# Binding the helical face of a rubrerythrin domain

The binder covers a stretch of helices and loops where hydrophobic patches lie among charged side chains, with several arginines and a tyrosine lining the target's C-terminal helix. This surface belongs to a rubrerythrin diiron-binding domain-containing protein from Pseudodesulfovibrio. The binder, a 67-residue minibinder, meets it mainly through its second and third helices.

Target sequence: MSTMSEPNTLGALLDLVARLEDAALGFYAELRERCPDSPEAAELLSAIMDDERLHARTVRDISASLPEFSRQTAVPSDIIERMEQTLEFVQSRDEELFASPDATCAAIERIESMEFDVVLSLVNVPEVEFDFTGQYVRNQAVDHTNKVYRLLRSLG

Starting binder sequence: MSEIEKLLEEAKKEGSFEALLRAIPLVYKPARKEIIENYKKLTDEEISEIVNDLFDEIEEAKKEYFQ

Modelled complex:
Amino acid sequence: MSTMSEPNTLGALLDLVARLEDAALGFYAELRERCPDSPEAAELLSAIMDDERLHARTVRDISASLPEFSRQTAVPSDIIERMEQTLEFVQSRDEELFASPDATCAAIERIESMEFDVVLSLVNVPEVEFDFTGQYVRNQAVDHTNKVYRLLRSLG
Amino acid sequence: MSEIEKLLEEAKKEGSFEALLRAIPLVYKPARKEIIENYKKLTDEEISEIVNDLFDEIEEAKKEYFQ
């Protein structure tokens, strides 16, 4: 039996996080195409998209570096289900997500919440190296959060 | 007892990554709510302070539970 048939593991969670980062990249790219002439928003979206590319690569590198035993660590099924639901939400690219500044802000907050919640959890897992990841994650969290909220101010 | 300490204490009692994975997002939600409700009035420096304070609070709570 393949270990890939065990969906509620740390490995499965990391794969979903990386896919969410890719989906967030696509969402921000769509938002950038829909933004009218706003050089500030375009620059912020480009920088946020670079962050999402970096996040996806980082999570995949972490996933690839984990011992198989660590990848099989159990994760609650409801966390996996919430992540899957968020991924489907972001990938839908529903027109309503872009219909008003309030709808767009809510979508961004949902995306960023799930990404941030999981990243914070990862810095506290003993099986993941925290010396580099912990400081890197804090710096990324501060810088990324500021860019996201600068974007939200520019849209409203 | 702070909300972080309560959640980490529950994680320690269960002795599991699973409990920790549930606890940290619940602690972060109030800080995120403060930012989302006030970001039009908050400066970049104030937002940075809120995020850094959250990380500091988590690190302090971790030290208490892992000493």
């Amino acid at each position: 039996m393949s270990t890939m048939s065990e969906p509620n593991t740390l490995g499965a969670l990391l794969d979903l996080v990386a896919r969410l980062e890719d989906a967030a990249l696509g969402f921000y790219a769509e938002l950038r195409e829909r933004c009218p002439d706003s050089p500030e928003a375009a620059e912020l979206l480009s920088a946020i998209m670079d962050d999402e590319r970096l996040h996806a690569r980082t999570v995949r590198d972490i996933s690839a570096s984990l011992p198989e035993f660590s990848r099989q660590t159990a994760v609650p099924s409801d966390i996996i289900e919430r992540m899957e639901q968020t991924l489907e939400f972001v990938q839908s690219r529903d027109e309503e997500l872009f219909a008003s500044p309030d709808a767009t802000c809510a979508a961004i907050e949902r995306i960023e919440s799930m990404e941030f919640d999981v990243v914070l959890s990862l810095v506290n897992v003993p099986e993941v190296e925290f010396d580099f990841t912990g400081q890197y994650v804090r710096n990324q969290a501060v810088d990324h959060t500021n860019k996201v909220y600068r974007l939200l101010r520019s849209l409203g | 007892m702070s909300e972080i300490e309560k959640l980490l204490e529950e994680a320690k009692k269960e002795g599991s990554f699973e409990a920790l994975l549930r606890a940290i997002p619940l602690v972060y939600k109030p800080a995120r709510k403060e930012i989302i409700e006030n970001y039009k009035k908050l400066t970049d420096e104030e937002i940075s302070e809120i995020v850094n304070d959250l990380f500091d609070e988590i690190e302090e709570a971790k030290k208490e539970y892992f000493q």

All structures and binding outcomes here are computational predictions, and none has been measured. Each variant is made from the current lead, the best design up to that point, and compared with it. Residues belong to the binder unless assigned to the target.

## Along the target's C-terminal helix

Does p.Leu20Ala with p.Ile35Thr weaken binding? Yes, predicted binding falls sharply. In the starting design, Leu20 rests against target Asn124 and Ile35 against target Tyr149. The variant cannot be placed reliably on the target. Shrinking one hydrophobic side chain and making another polar probably costs packing, though the two effects cannot be separated.

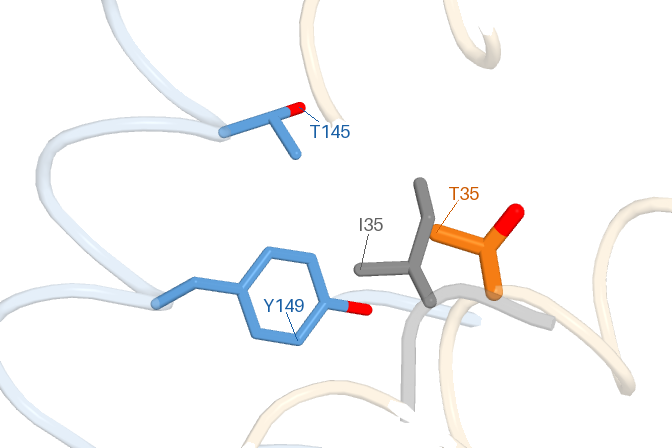
The p.Ile35Thr edit near target Thr145 and Tyr149, with the old side chain gray, the new one orange and target residues blue. Dashes in these pictures mark polar contacts in a single prediction; the description keeps to bonds found in a majority of the models.

Would the p.Asn52Asp variant bind less or more avidly than the current lead? Less avidly, by prediction. Asn52 hydrogen-bonds to target Arg138. Aspartate keeps the backbone hydrogen bond and turns the side-chain interaction into a salt bridge. That looks favorable, so the contacts do not explain the decline.

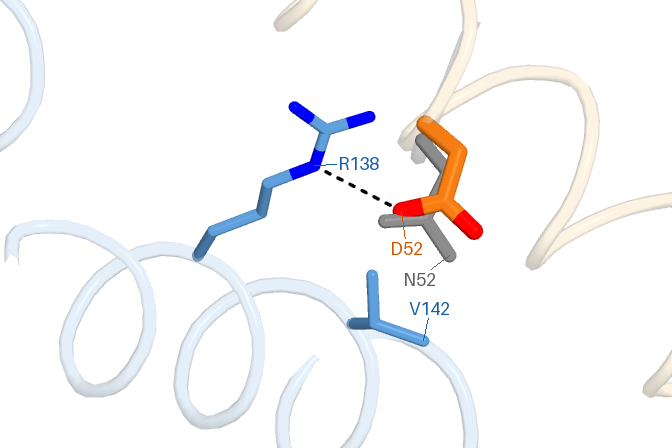
The p.Asn52Asp edit beside target Arg138 and Val142.

## The middle of the interface and its edges

What is the expected outcome of p.Pro25His with p.Ile47Glu? Probably much weaker binding. Pro25 lies against target Asp117, and Ile47 against target Tyr149. No dependable complex emerges for the variant. Burying a glutamate where isoleucine meets an aromatic ring may be costly, but the bulkier histidine could also contribute.

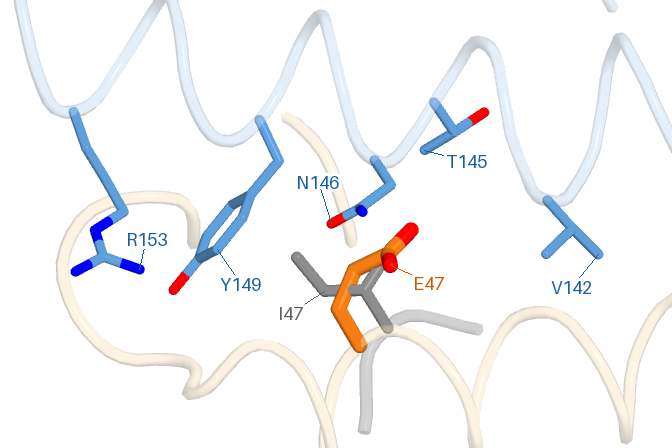
The p.Ile47Glu edit with target Thr145, Asn146, Tyr149 and Arg153.

Is p.Arg32Leu with p.Ile47Val likely to harm binding? Yes, it is predicted to be very harmful. Leucine cannot reproduce the salt bridge from Arg32 to target Asp117, and valine offers target Tyr149 less surface than Ile47 does. Either change might matter, and the variant's position on the target is too uncertain to reveal its contacts.

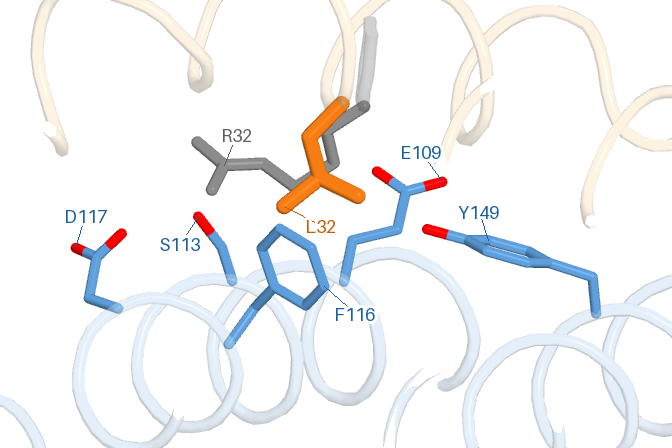
The p.Arg32Leu edit near target Ser113, Phe116 and Asp117.

Does p.Pro25Asp weaken binding? No, it strengthens predicted binding, and this variant becomes the current lead. Where proline touches target Asp117, aspartate forms a salt bridge with target Arg82. Elsewhere, Glu18 gains contact with target Val75, and Glu59 pairs with target Arg138. The new charge pairing plausibly helps, and removing a proline may also steady the binder's second helix.

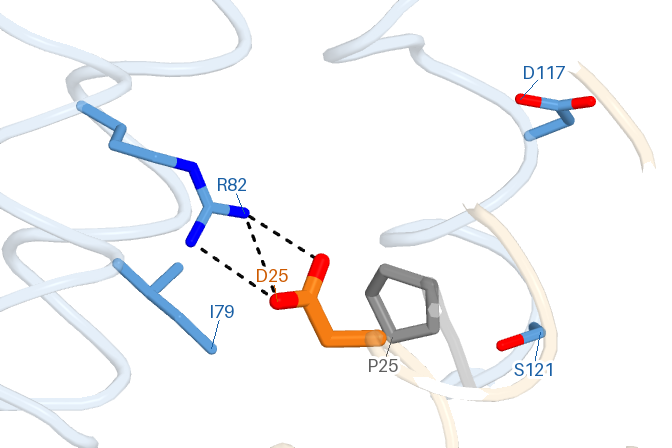
The p.Pro25Asp edit among target Ile79, Arg82, Asp117 and Ser121.

Would a variant with p.Glu18Pro and p.Arg22Met bind less or more avidly than the current lead? Far less avidly, as modelled. Pro18 keeps the glutamate's contacts with target Ala74, Val75 and Pro76. Met22 still touches target Pro76 but loses the arginine's salt bridge to target Asp78, and Glu59 parts from target Arg138. Lost charge pairing is a plausible cause, although proline may also disturb the helix.

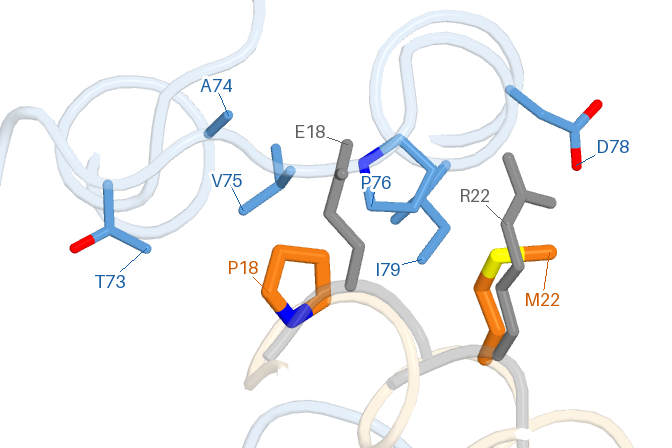
The p.Glu18Pro and p.Arg22Met edits along target Ala74, Val75, Pro76 and Asp78.

What outcome is expected from p.Lys29Gln with p.Phe55Tyr? Improved binding is predicted, and both edits join the current lead. Lys29 sits near the similarly charged target Arg82, whereas neutral Gln29 only grazes target Arg82, Ser113 and Met114. Tyr55 preserves the ring's packing against target Val137, Arg138 and Ala141. Relief of repulsion may explain the gain, but neither edit is tested alone. It comes despite Glu59 losing target Arg138 and Lys62 losing target Asn124.

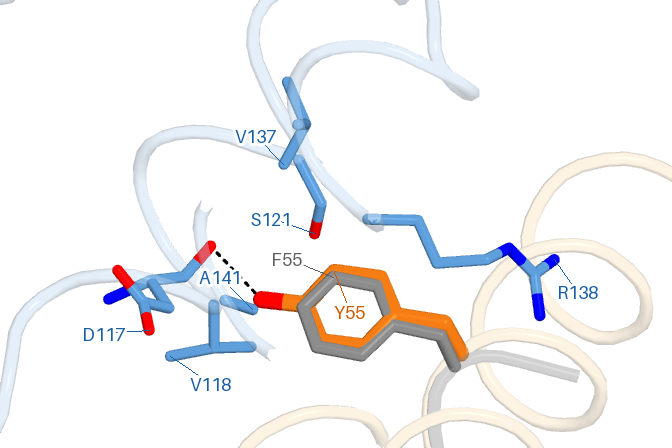
The p.Phe55Tyr edit with target Ser121, Val137, Arg138 and Ala141.

Is p.Arg32Asn with p.Ile35Leu likely to harm binding? Yes, weaker binding is expected. Leu35 touches target Tyr149 as isoleucine does, while Asn32 settles against target Ser113 without the arginine's salt bridge to target Asp117. This acidic area may prefer a long, positive side chain, though the altered shape at position 35 could matter too.

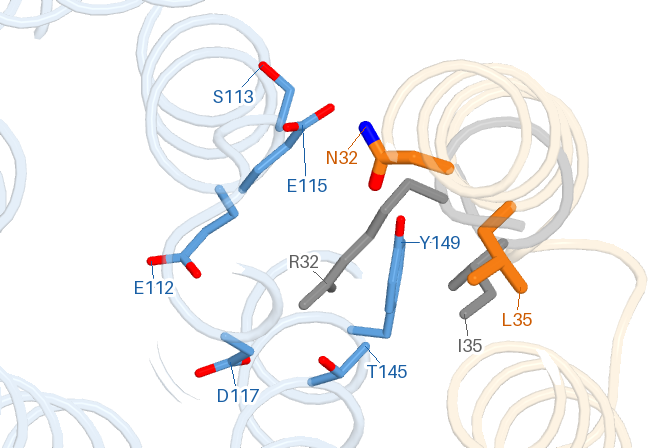
The p.Arg32Asn and p.Ile35Leu edits near target Ser113, Asp117 and Tyr149.

## Around target Val142, Tyr149 and Arg153

Does p.Ile36Asp with p.Val51Ile weaken binding? No, predicted binding looks about the same, and the current lead stays. Asp36 keeps the isoleucine's contact with target Glu109, now bringing like charges together, and adds a hydrogen bond to target Tyr149. These effects may offset each other. Ile51 covers target Ala141, Val142 and Thr145, just as valine does.

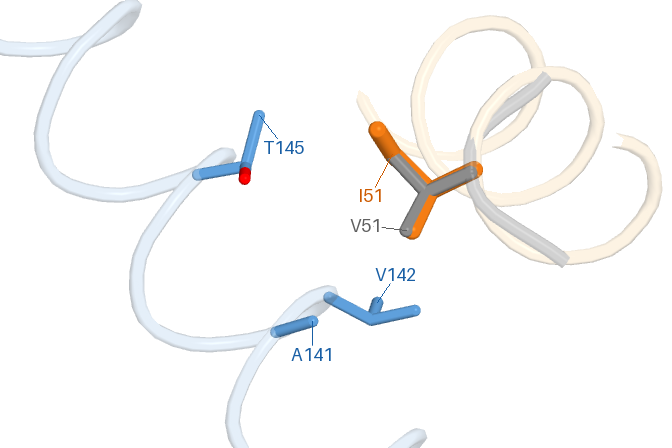
The p.Val51Ile edit facing target Ala141, Val142 and Thr145.

Would a variant with p.Arg22His and p.Val51Ala bind less or more avidly? Far less avidly, by prediction. His22 only brushes target Pro76 and Asp78, giving up the arginine's packing and salt bridge. Ala51 retains just a faint contact with target Val142 from the patch that valine covers. Both helices seem to lose grip, even though Glu18 gains target Ala74 and Tyr55 gains target Val142.

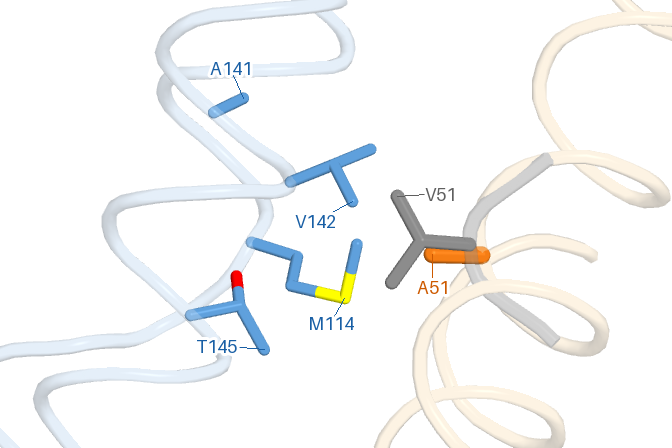
The p.Val51Ala edit with target Met114, Ala141, Val142 and Thr145.

What is the expected outcome of p.Leu42Arg? Probably diminished binding. This loop residue makes a backbone hydrogen bond with target Arg153 both before and after the edit, while Asn52 loses its packing against target Arg138. The local contacts offer no explanation. Leucine might help hold the binder's loop in shape, or extra positive charge might suit this arginine-rich region poorly.

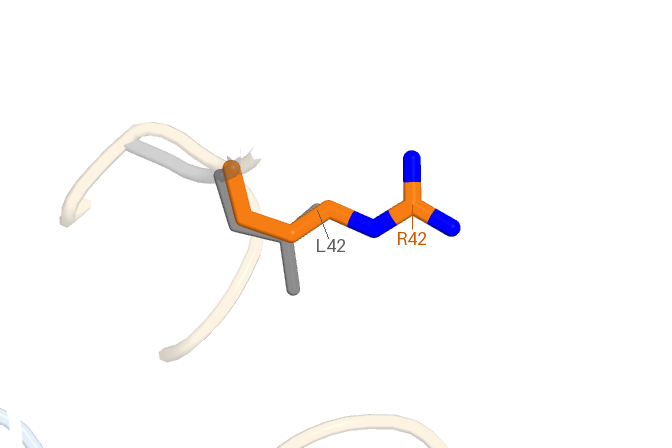
The p.Leu42Arg edit, with no target residue near enough to be drawn.

Is p.Tyr39Leu with p.Asp56Trp likely to harm binding? Yes, the computed loss is large. Tyr39 nestles against target Tyr149, Leu152 and Arg153, and Asp56 forms a salt bridge with target Arg138. The variant has no convincing bound arrangement. It gives up both a broad ring and a charge pair, and either could be responsible.

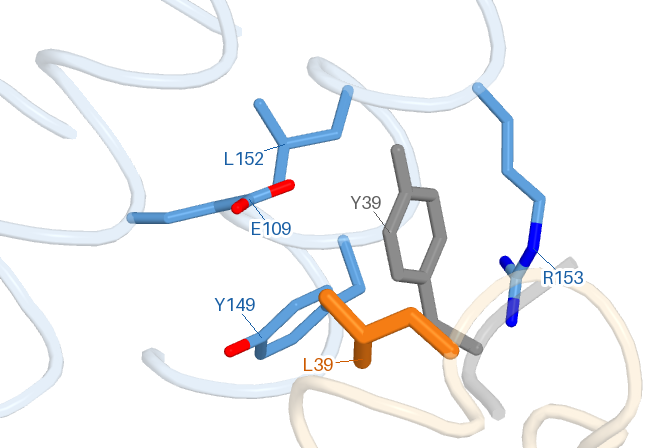
The p.Tyr39Leu edit, overlaid on the earlier design's pose, near target Tyr149, Leu152 and Arg153.

## The target's loops and flanking helices

Does p.Tyr28Phe with p.Asn52Pro weaken binding? Yes, predicted binding is much weaker. Phenylalanine lacks the hydroxyl that lets Tyr28 hydrogen-bond to the backbone of target Glu115. Proline removes the amide that engages target Arg138 and may kink the binder's third helix. These remain inferences, because the variant's placement is unresolved.

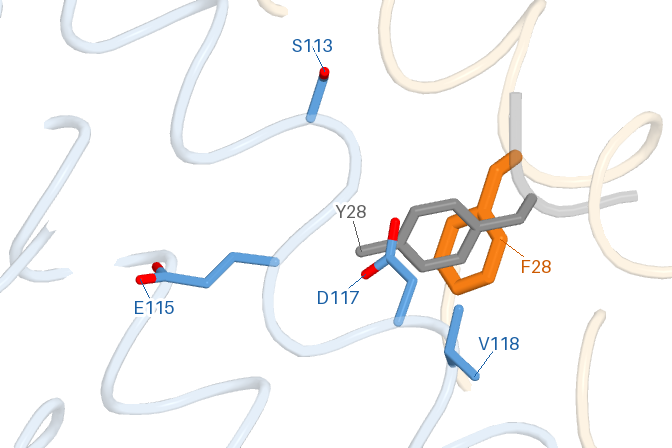
The p.Tyr28Phe edit beside target Ser113, Glu115, Asp117 and Val118.

Would a variant with p.Phe17Ile and p.Tyr55Ser bind less or more avidly than the current lead? Much less avidly, as computed. Phe17 reaches target Leu10, Thr73, Val75 and Leu122, of which isoleucine keeps only Thr73. Ser55 retains target Arg138 but loses target Val137 and Ala141. Asn52 also loses part of its hold on target Arg138, although Asp44 gains packing against target Arg150. The smaller side chains probably leave both hydrophobic patches poorly covered.

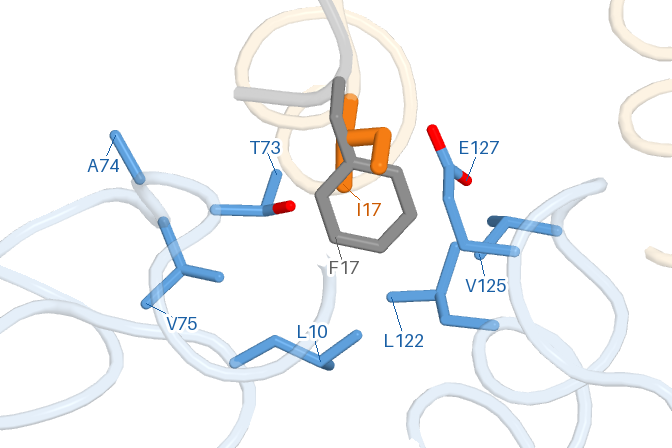
The p.Phe17Ile edit among target Leu10, Thr73, Val75 and Leu122.

What outcome is expected from p.Arg32Gly with p.Ile36Leu? Probably greatly diminished binding. Gly32 makes no lasting contact, so the salt bridge to target Asp117 disappears. Leu36 keeps target Glu109 and adds target Tyr149. The missing arginine and glycine's tendency to loosen helices are plausible causes, though the leucine's share is unknown.

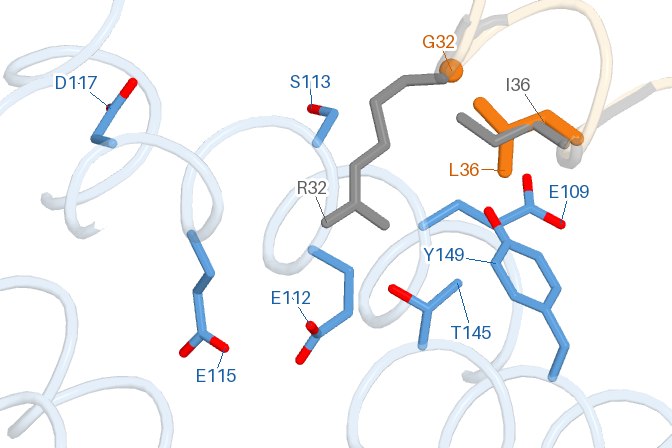
The p.Arg32Gly and p.Ile36Leu edits with target Glu109, Ser113, Asp117 and Tyr149.

Is p.Tyr39Gln likely to harm binding? Yes, this edit alone causes a large predicted loss. Glutamine still meets target Tyr149 and Leu152, but loses the tyrosine's packing and backbone hydrogen bond with target Arg153. Leu42 loses its backbone bond to that arginine as well, while Phe17 gains target Val125. The aromatic ring probably helps position target Arg153 against the binder's backbone.

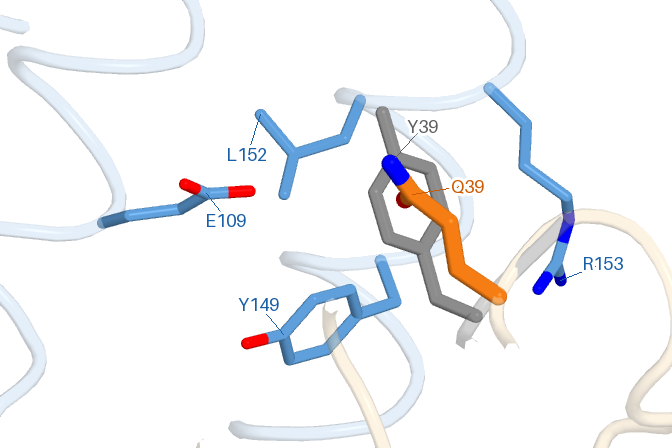
The p.Tyr39Gln edit near target Glu109, Tyr149, Leu152 and Arg153.

Does p.Ile24Ala with p.Asn52Leu weaken binding? Yes, it is predicted to. Ile24 touches target Val118 and Leu122, and alanine reaches only the latter. Leu52 leans on target Val142 in place of the asparagine's hydrogen bonding and packing with target Arg138. The new hydrophobic contact apparently fails to make up for what the pair removes.

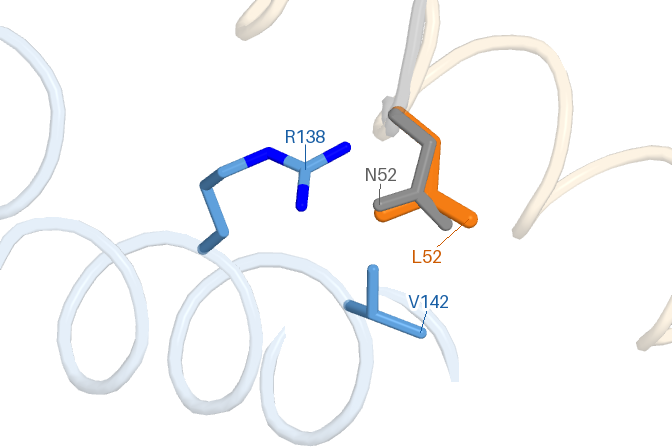
The p.Asn52Leu edit beside target Arg138 and Val142.

Would a variant with p.Val27Ala and p.Phe66Leu bind less or more avidly? More avidly, by prediction, and both edits enter the current lead. Position 27 has no persistent target contact as either residue. Phe66 touches target Val125 and Pro126, whereas Leu66 keeps only the proline, and Phe17 picks up target Val125. The smaller residues may let the binder settle differently against this loop, but the contacts do not establish why binding is expected to improve or which edit helps.

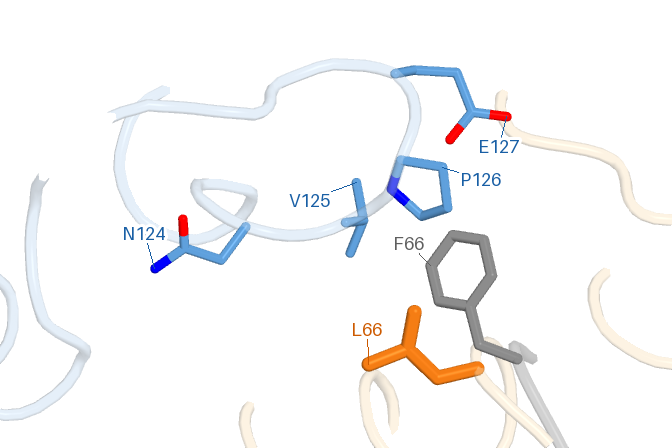
The p.Phe66Leu edit along target Asn124, Val125, Pro126 and Glu127.

## The whole interface

The best design overall carries p.Pro25Asp, p.Val27Ala, p.Lys29Gln, p.Phe55Tyr and p.Phe66Leu, and its predicted binding is far better than that of the starting design.

Final binder sequence: MSEIEKLLEEAKKEGSFEALLRAIDLAYQPARKEIIENYKKLTDEEISEIVNDLYDEIEEAKKEYLQ

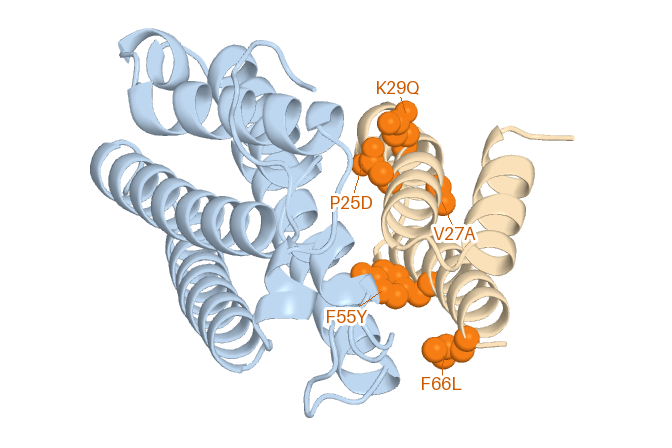
The whole final complex, with the target pale blue, the binder pale orange and side chains that differ from the start as orange spheres.

The predictions favor aromatic side chains at separate sites across this surface: Phe17 against target Leu10, Val75 and Leu122, Tyr39 against target Tyr149, Leu152 and Arg153, and a ring at position 55 against target Val137, Arg138 and Ala141. Of these, only Tyr39 is supported by an isolated edit. Between them, the favored designs keep hydrophobic residues at positions 20, 24, 35 and 47, with valine or apparently isoleucine at 51.

They also favor polar residues matched to their neighbors. Single edits support aspartate at 25, facing target Arg82, asparagine at 52, facing target Arg138, and keeping leucine over arginine in the loop at 42. Paired edits suggest arginine at 22 for target Asp78 and a neutral residue at 29. Every variant replacing Arg32 fares worse, although in the final design this residue meets target Ser113 and the backbone of target Glu112, so its value may go beyond the earlier salt bridge.

On this target, the predictions argue against shrinking the side chains that cover the main hydrophobic patches or removing the arginines at 22 and 32. Less directly, they discourage introducing proline or glycine into the contacting helices. A new salt bridge is not enough by itself either: aspartate improves predicted binding at position 25 and weakens it at position 52.